The target is a phage associated protein.

Target sequence: MQVLLGEDFKRALKNYPKEDRRKIAEFIAHVQQNGLSGLPGRNKSSDNVPADDPQWLEKVRFAQRHNLWHYHIGIPKYNGGRYGDLTSAYILHYTLCDGFIKIIGFDRHPPFILPDIPK

Starting antibody Fv, with each chain numbered sequentially: VH: QITLKESGPTLVKPTQTLTLTCTFSGFSADDPDVTVSWIRQPPGKALEWLASINYLDNNTNNPSLKSRLTVTKDTSKNQVVLTMTNMDPVDTATYYCARVRVDEEAPGTFLVWGQGTLVTVSS VL: DIQMTQSPSSLSTSVGDRVTITCRASQGISKHLAWYQQKPGKAPKLLIYAASKLESGVASRFSGSGSGTDFTFTISSLQPEDVATYFCQQYYTTNTTFGQGTKLEIK

In silico complex, binder last:
Amino acid sequence: MQVLLGEDFKRALKNYPKEDRRKIAEFIAHVQQNGLSGLPGRNKSSDNVPADDPQWLEKVRFAQRHNLWHYHIGIPKYNGGRYGDLTSAYILHYTLCDGFIKIIGFDRHPPFILPDIPK
Amino acid sequence: QITLKESGPTLVKPTQTLTLTCTFSGFSADDPDVTVSWIRQPPGKALEWLASINYLDNNTNNPSLKSRLTVTKDTSKNQVVLTMTNMDPVDTATYYCARVRVDEEAPGTFLVWGQGTLVTVSS
Amino acid sequence: DIQMTQSPSSLSTSVGDRVTITCRASQGISKHLAWYQQKPGKAPKLLIYAASKLESGVASRFSGSGSGTDFTFTISSLQPEDVATYFCQQYYTTNTTFGQGTKLEIK
Repeated sequence: MQVLLGEDFKRALKNYPKEDRRKIAEFIAHVQQNGLSGLPGRNKSSDNVPADDPQWLEKVRFAQRHNLWHYHIGIPKYNGGRYGDLTSAYILHYTLCDGFIKIIGFDRHPPFILPDIPK
Repeated sequence: QITLKESGPTLVKPTQTLTLTCTFSGFSADDPDVTVSWIRQPPGKALEWLASINYLDNNTNNPSLKSRLTVTKDTSKNQVVLTMTNMDPVDTATYYCARVRVDEEAPGTFLVWGQGTLVTVSS
Repeated sequence: DIQMTQSPSSLSTSVGDRVTITCRASQGISKHLAWYQQKPGKAPKLLIYAASKLESGVASRFSGSGSGTDFTFTISSLQPEDVATYFCQQYYTTNTTFGQGTKLEIK
């Protein structure tokens, strides 16, 4: 599966700590080699918005319109769970497209905040 | 202007290890979104993708060859190096390096190629 | 692996003729197909991407169509400089694969 980087994410990536860049690169290589299968972290559609979110409907529609997903990347480490559903303090935001993903963000989770879609 | 050029031995004996160098200009191997690939073409046959290395030093390899291939880079020299072990006469081919196109319309196509180097595997 | 089967393997025709080359994927690849021209002793040149989109600087006599598994490359009026081998490429997967090529010659 091909992997693209959003322009803002590309620029920010140079400023991330070396250890974080290494883990992001491992995720990219995994997806390129294996697709989205066999990932250790939780990987979910971002339309799974908490029911008590005051912007619930807007966020669900936005996530569905852009096919927005998030992946628990193990940064700074995995905090627990089972293989395939491990959680971490930081996640990658990406759009799932036909034949590729586009990584567009790297944020703490929680809170549940959706990224802007880069132009 | 982006250019790439392959260099290395033109004749290799069976079982030996092939080492080819791709020297490039007009970009850095550490620039974001840069991926360099190795592709070969046996005489009169189809192109075959071998391996790629991205700007974060992560490799992707052709599954049929992955145990034989290593790709490394030296950003200070603008070089990407292919190592292929246990060469056999069937590995006789022209070897190319190329820069991967990464825009959303054509991700994984090859826009800029080196001139190629013929490697013959013969006793 | 996604196998790409290209037809014909060779073709000999006259200047000004319409040329048609086909490429078939062993499974669906959407529109993630490229066409390359390779002249003797040269590296491939990208002509068409996304099945039908012409690369910048490529002559308008070249065209492509198709989606899914069946793709067509066309030269509307063959020119002498079009003598080459033509390849398709699927880039739907990272393990990208190429057709065997079609050698195009002028009678």

The structures and outcomes described here come from a structural model, so they are plausible predictions that no measurement has confirmed.

## Mutant 1

What happens on changing N to K at position 59 of the heavy chain?

Result: The mutant scores below the starting design, which remains the current lead. Heavy N59, in CDR-H2, has no steady contact with the target. With lysine there, the complex cannot be modelled with confidence, so the contacts leave the drop unexplained.

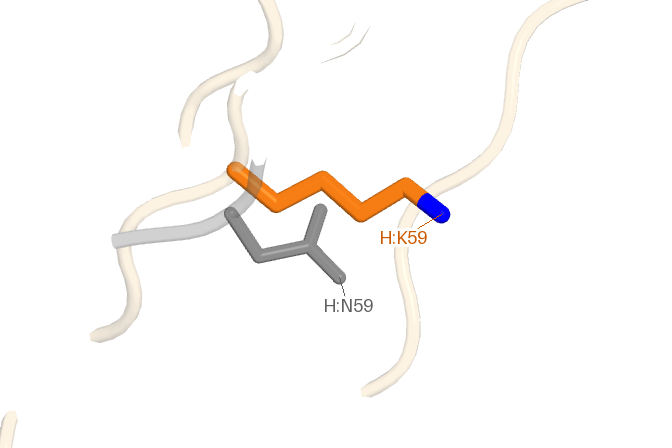
Heavy N to K at position 59, with the old side chain gray and the new one orange; target residues, blue in close-ups, are too distant to appear. The close-ups each come from a single predicted structure, whose polar contacts are dashed; some don't hold up in repeat predictions, and the text doesn't count them.

## Mutant 2

How does T to I at position 93 of the light chain fare?

Result: It scores below the current lead and is dropped. Light T93, in CDR-L3, hydrogen bonds through its backbone to target Q2. Isoleucine has the same backbone but gives no reliable docked structure, perhaps because its larger, nonpolar side chain unsettles the loop.

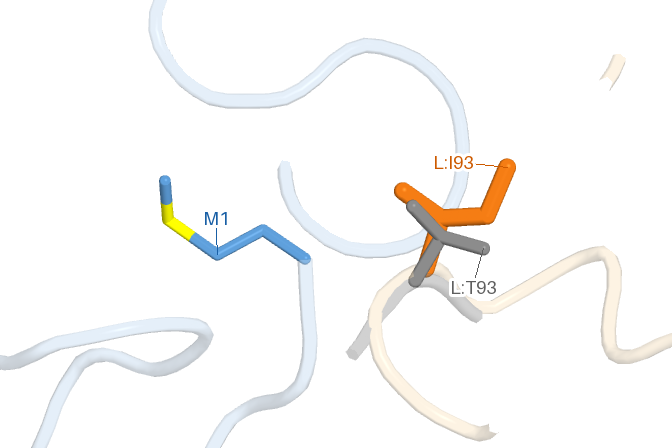
Light T to I at position 93, beside target M1.

## Mutant 3

What does Y to M at position 55 of the heavy chain do?

Result: This mutant scores above the current lead and takes its place. Heavy Y55, in CDR-H2, rests against target L5 and L13, whereas M55 makes no lasting target contact. No new interaction explains the gain, though a slimmer, flexible side chain may let the surrounding loop settle more easily.

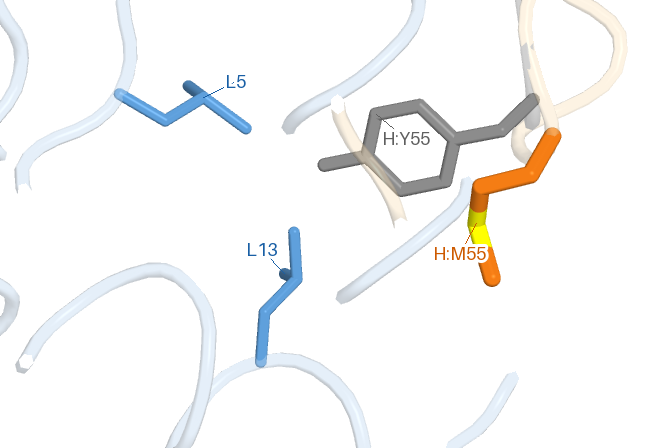
Heavy Y to M at position 55, with target L5 and L13.

## Mutant 4

With heavy M55 in place, what follows from H to Y at position 32 of the light chain?

Result: The design scores far below the current lead, so histidine stays. Light H32, in CDR-L1, hydrogen bonds to the backbone of target D98, in a loop. The tyrosine version cannot be placed confidently on the target. Its longer side chain may not fit where histidine makes that bond.

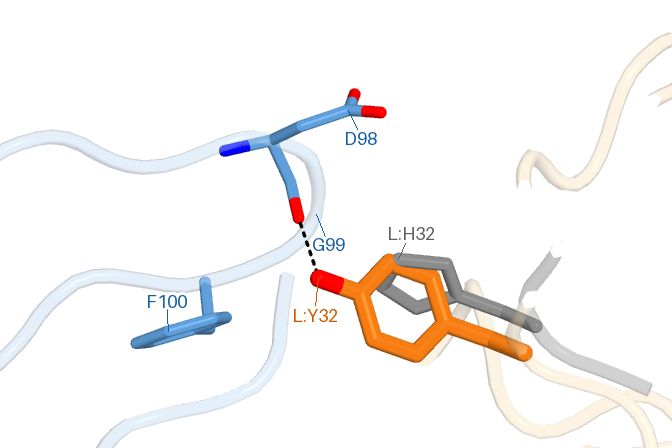
Light H to Y at position 32, near target D98, G99 and F100.

## Mutant 5

What is the effect of D to L at position 33 of the heavy chain?

Result: It scores far below the current lead and is set aside. Heavy D33, in CDR-H1, lies against target K10 and forms a salt bridge with it, although the like-charged target E7 is close. Leucine leaves the docking uncertain. Losing the attraction to K10 probably costs more than any relief from repulsion gains.

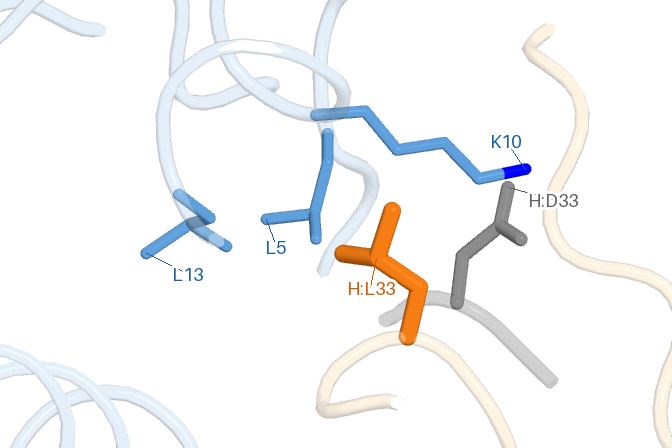
Heavy D to L at position 33, with target L5, K10 and L13.

## Mutant 6

What comes of N to A at position 58 of the heavy chain?

Result: Alanine scores above the current lead and is carried forward with heavy M55. Before the change, heavy N58 in CDR-H2 touches target A29; afterwards, A58 nestles against target A25, I28 and A29. These form a nonpolar patch on a helix, which a small methyl group likely suits better than a polar amide does.

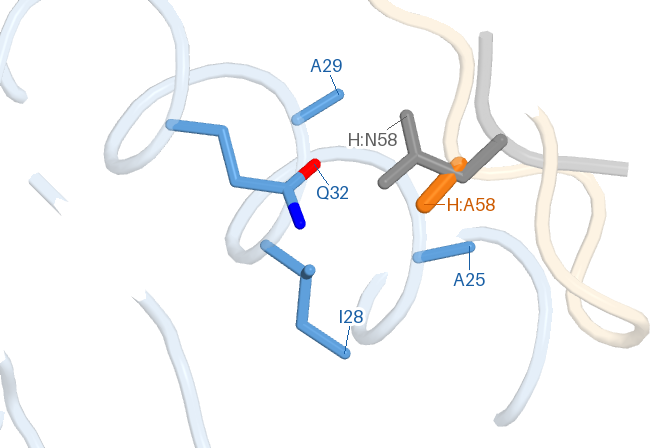
Heavy N to A at position 58, with target A25, I28, A29 and Q32.

## Mutant 7

How does the design respond to D to W at position 103 of the heavy chain?

Result: It scores far below the current lead, and the change is discarded. Heavy D103, in CDR-H3, only grazes target L4, and tryptophan yields no dependable model of the complex. So slight a contact explains little; the bulky ring or the lost charge may disturb the loop's shape.

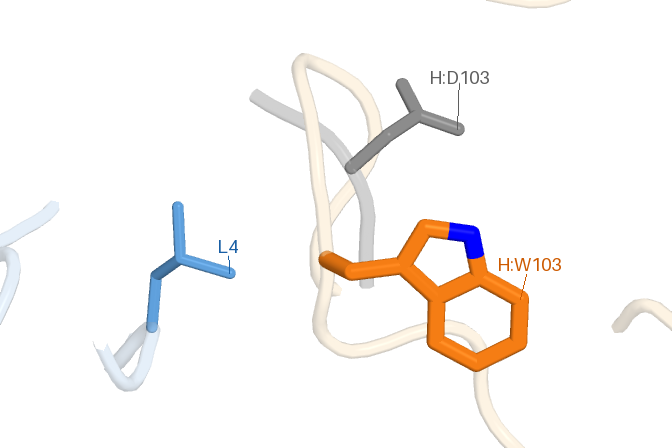
Heavy D to W at position 103, near target L4.

## Mutant 8

What does N to K at position 59 of the heavy chain do alongside heavy M55 and A58?

Result: The mutant scores far above the current lead and replaces it. Heavy N59 and K59 both merely brush target A29. Elsewhere, heavy D33 gains contact with target L5, while heavy P107 loses contact with target L4. These shifts do not clearly account for so large a gain. The same change scores below the starting design in mutant 1, so its effect appears to depend on the neighbouring CDR-H2 changes, though which one matters is not isolated.

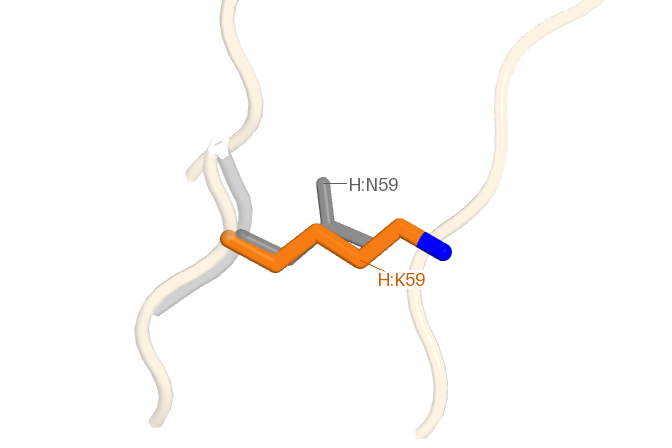
Heavy N to K at position 59, with no target residue near enough to draw.

## Mutant 9

What about L to Q at position 56 of the heavy chain?

Result: Glutamine scores far below the current lead and is not kept. Heavy L56, in CDR-H2, sits against the target's helical residues L13 and R21. With glutamine, no trustworthy arrangement emerges. A polar amide is probably a poor partner for L13 and the hydrocarbon stem of R21.

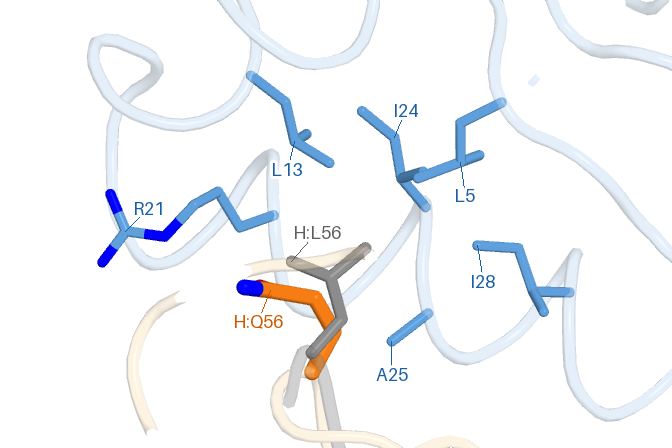
Heavy L to Q at position 56, among target L5, L13, R21, I24, A25 and I28.

## Mutant 10

How does D to V at position 33 of the heavy chain compare?

Result: It scores far below the current lead, which keeps its aspartate. Like D33, heavy V33 touches target L5 and K10, and heavy P107 regains target L4, but the salt bridge from position 33 to K10 is gone. Together with the leucine mutant, this suggests that nonpolar contact cannot stand in for the negative charge.

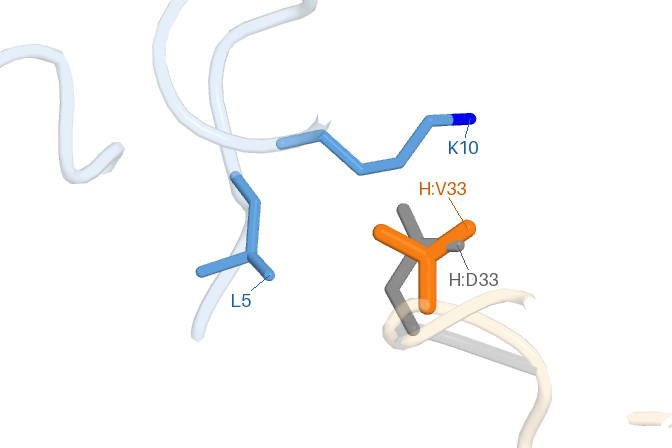
Heavy D to V at position 33, beside target L5 and K10.

## Mutant 11

What follows from N to F at position 54 of the heavy chain?

Result: The mutant scores below the current lead and is left behind. Heavy N54, in CDR-H2, hardly reaches target I28, while F54 presses against it. Heavy M55 also gains target L13, and heavy T60 gains target Q33. However, heavy L56 loses target L13, and heavy A58 loses target I28 and A29. The ring seems to win its contact by displacing well-seated neighbours.

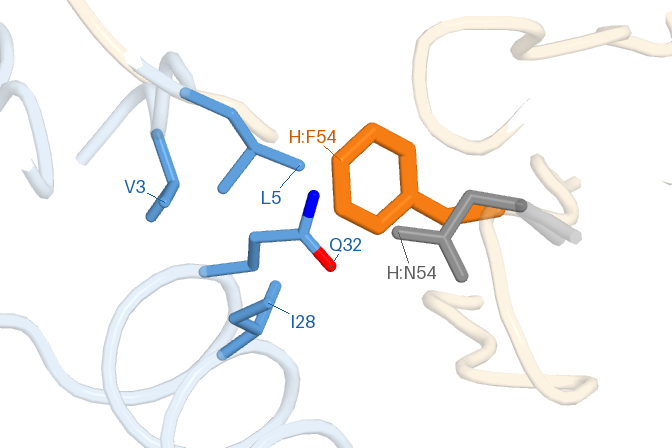
Heavy N to F at position 54, with target V3, L5, I28 and Q32.

## Mutant 12

What happens with L to D at position 56 of the heavy chain?

Result: This design scores far below the current lead, so leucine stays. Heavy D56 forms a salt bridge with target R21 but gives up leucine's close fit against L13 and R21. CDR-H1 contacts shift too: heavy D31 loses its salt bridge to target K10, and heavy P32 and D33 lose target L5. Heavy P32, E104 and P107 gain packing against target K14, K102 and L4, respectively. Apparently neither these contacts nor the new charge pair makes up for the losses.

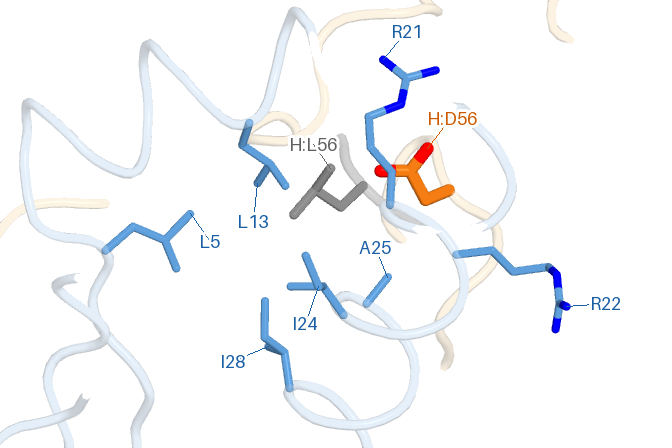
Heavy L to D at position 56, with target residues including L13, R21 and R22.

## Mutant 13

Where does L to W at position 56 of the heavy chain land?

Result: Tryptophan scores far below the current lead and is dropped. Heavy W56 still contacts target L13 and R21, and heavy P107 picks up target L4. The contacts alone do not explain the fall, but a broad, rigid ring may fit this spot less well than leucine.

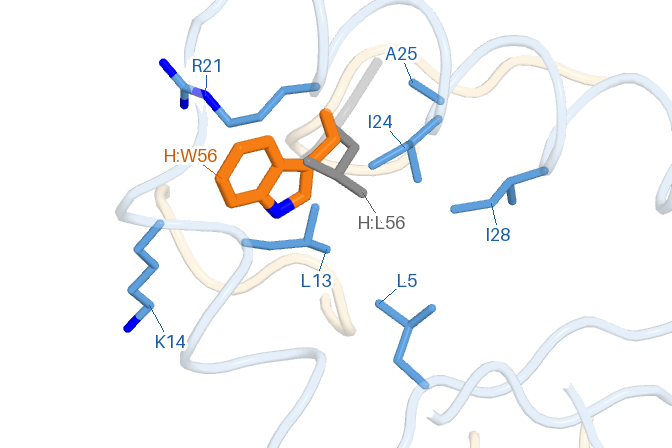
Heavy L to W at position 56, with target residues including L13, K14 and R21.

## Mutant 14

What is the effect of P to G at position 107 of the heavy chain?

Result: The mutant scores far below the current lead, and proline is retained. Heavy P107, in CDR-H3, leans on target Q2, while G107 makes a backbone hydrogen bond to it instead. Proline restrains a backbone and glycine frees it, so the lost packing and stiffness probably outweigh the new bond.

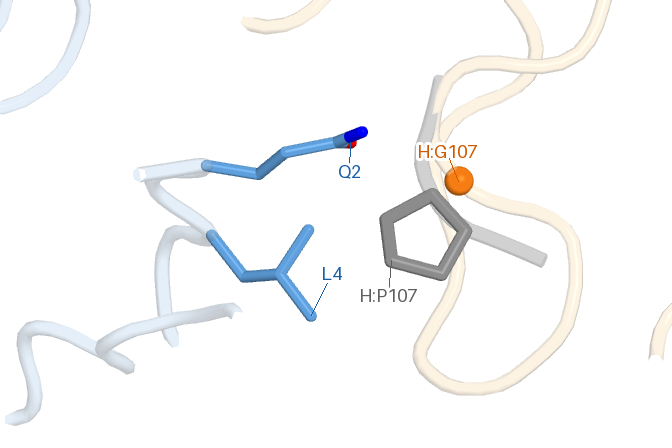
Heavy P to G at position 107, beside target Q2 and L4.

## Mutant 15

How does L to Y at position 56 of the heavy chain fare?

Result: It scores far below the current lead and is not adopted. Heavy Y56 keeps leucine's contact with target R21 but loses L13. Heavy D31 also loses its salt bridge to target K10, and heavy D33 and A58 lose target L5 and A29, respectively. In exchange, heavy P32 reaches target K14 and heavy P107 reaches target L4. Taken with glutamine, aspartate and tryptophan, this suggests that the site needs both leucine's shape and its nonpolar character.

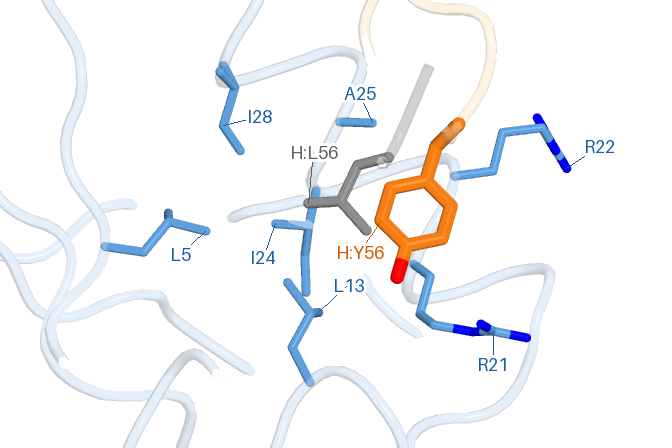
Heavy L to Y at position 56, with target residues including L13, R21 and A25.

## The overall best

Which design comes out on top?

Mutant 8 does, scoring far above the starting design. It carries Y to M at position 55, N to A at position 58 and N to K at position 59, all in the heavy chain's CDR-H2.

Final sequence: VH: QITLKESGPTLVKPTQTLTLTCTFSGFSADDPDVTVSWIRQPPGKALEWLASINMLDAKTNNPSLKSRLTVTKDTSKNQVVLTMTNMDPVDTATYYCARVRVDEEAPGTFLVWGQGTLVTVSS VL: DIQMTQSPSSLSTSVGDRVTITCRASQGISKHLAWYQQKPGKAPKLLIYAASKLESGVASRFSGSGSGTDFTFTISSLQPEDVATYFCQQYYTTNTTFGQGTKLEIK

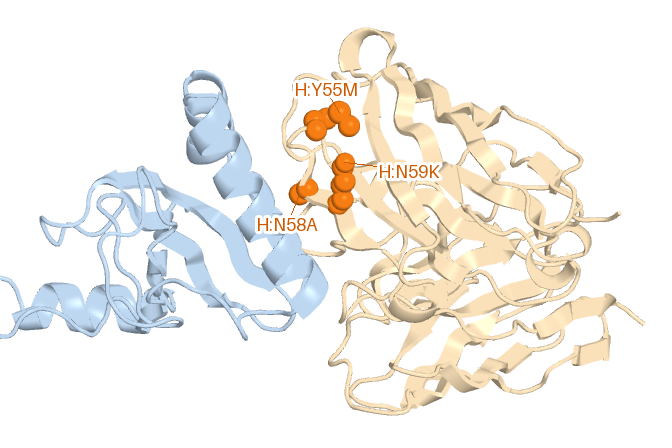
The whole final complex, with the target pale blue, the binder pale orange and the side chains that differ from the start as orange spheres.

## What the target wants

What do the predictions favor in a binder?

On the target's helices, they favor negative charge facing K10, supplied by heavy D33 with D31 alongside. They also favor a medium, branched, nonpolar side chain at heavy 56, against target L13 and R21, and a small one at heavy 58, against target A25, I28 and A29. Heavy M55 and K59 help with little direct contact, but lysine's benefit appears only in the design that already has M55 and A58.

On the target's strands, the predictions favor proline at heavy 107, against Q2. Nearby, heavy E104 touches target L4 and F100 and pairs with K102. Light S30 and Y92 hydrogen bond to target D98, the backbones of light Y91 and T93 hold target Q2, and heavy T60, heavy N61 and light T94 engage target Q32 or Q33. Of these supporting positions only light 93 is varied, and there threonine is preferred to isoleucine.

The predictions argue against a nonpolar residue at heavy 33, a polar, acidic or aromatic one at heavy 56, glycine at heavy 107, and added aromatic bulk at heavy 54, heavy 103 or light 32. Overall, they favor keeping the charge pairing at target K10 and the close fit of CDR-H2 over adding contacts that disturb either.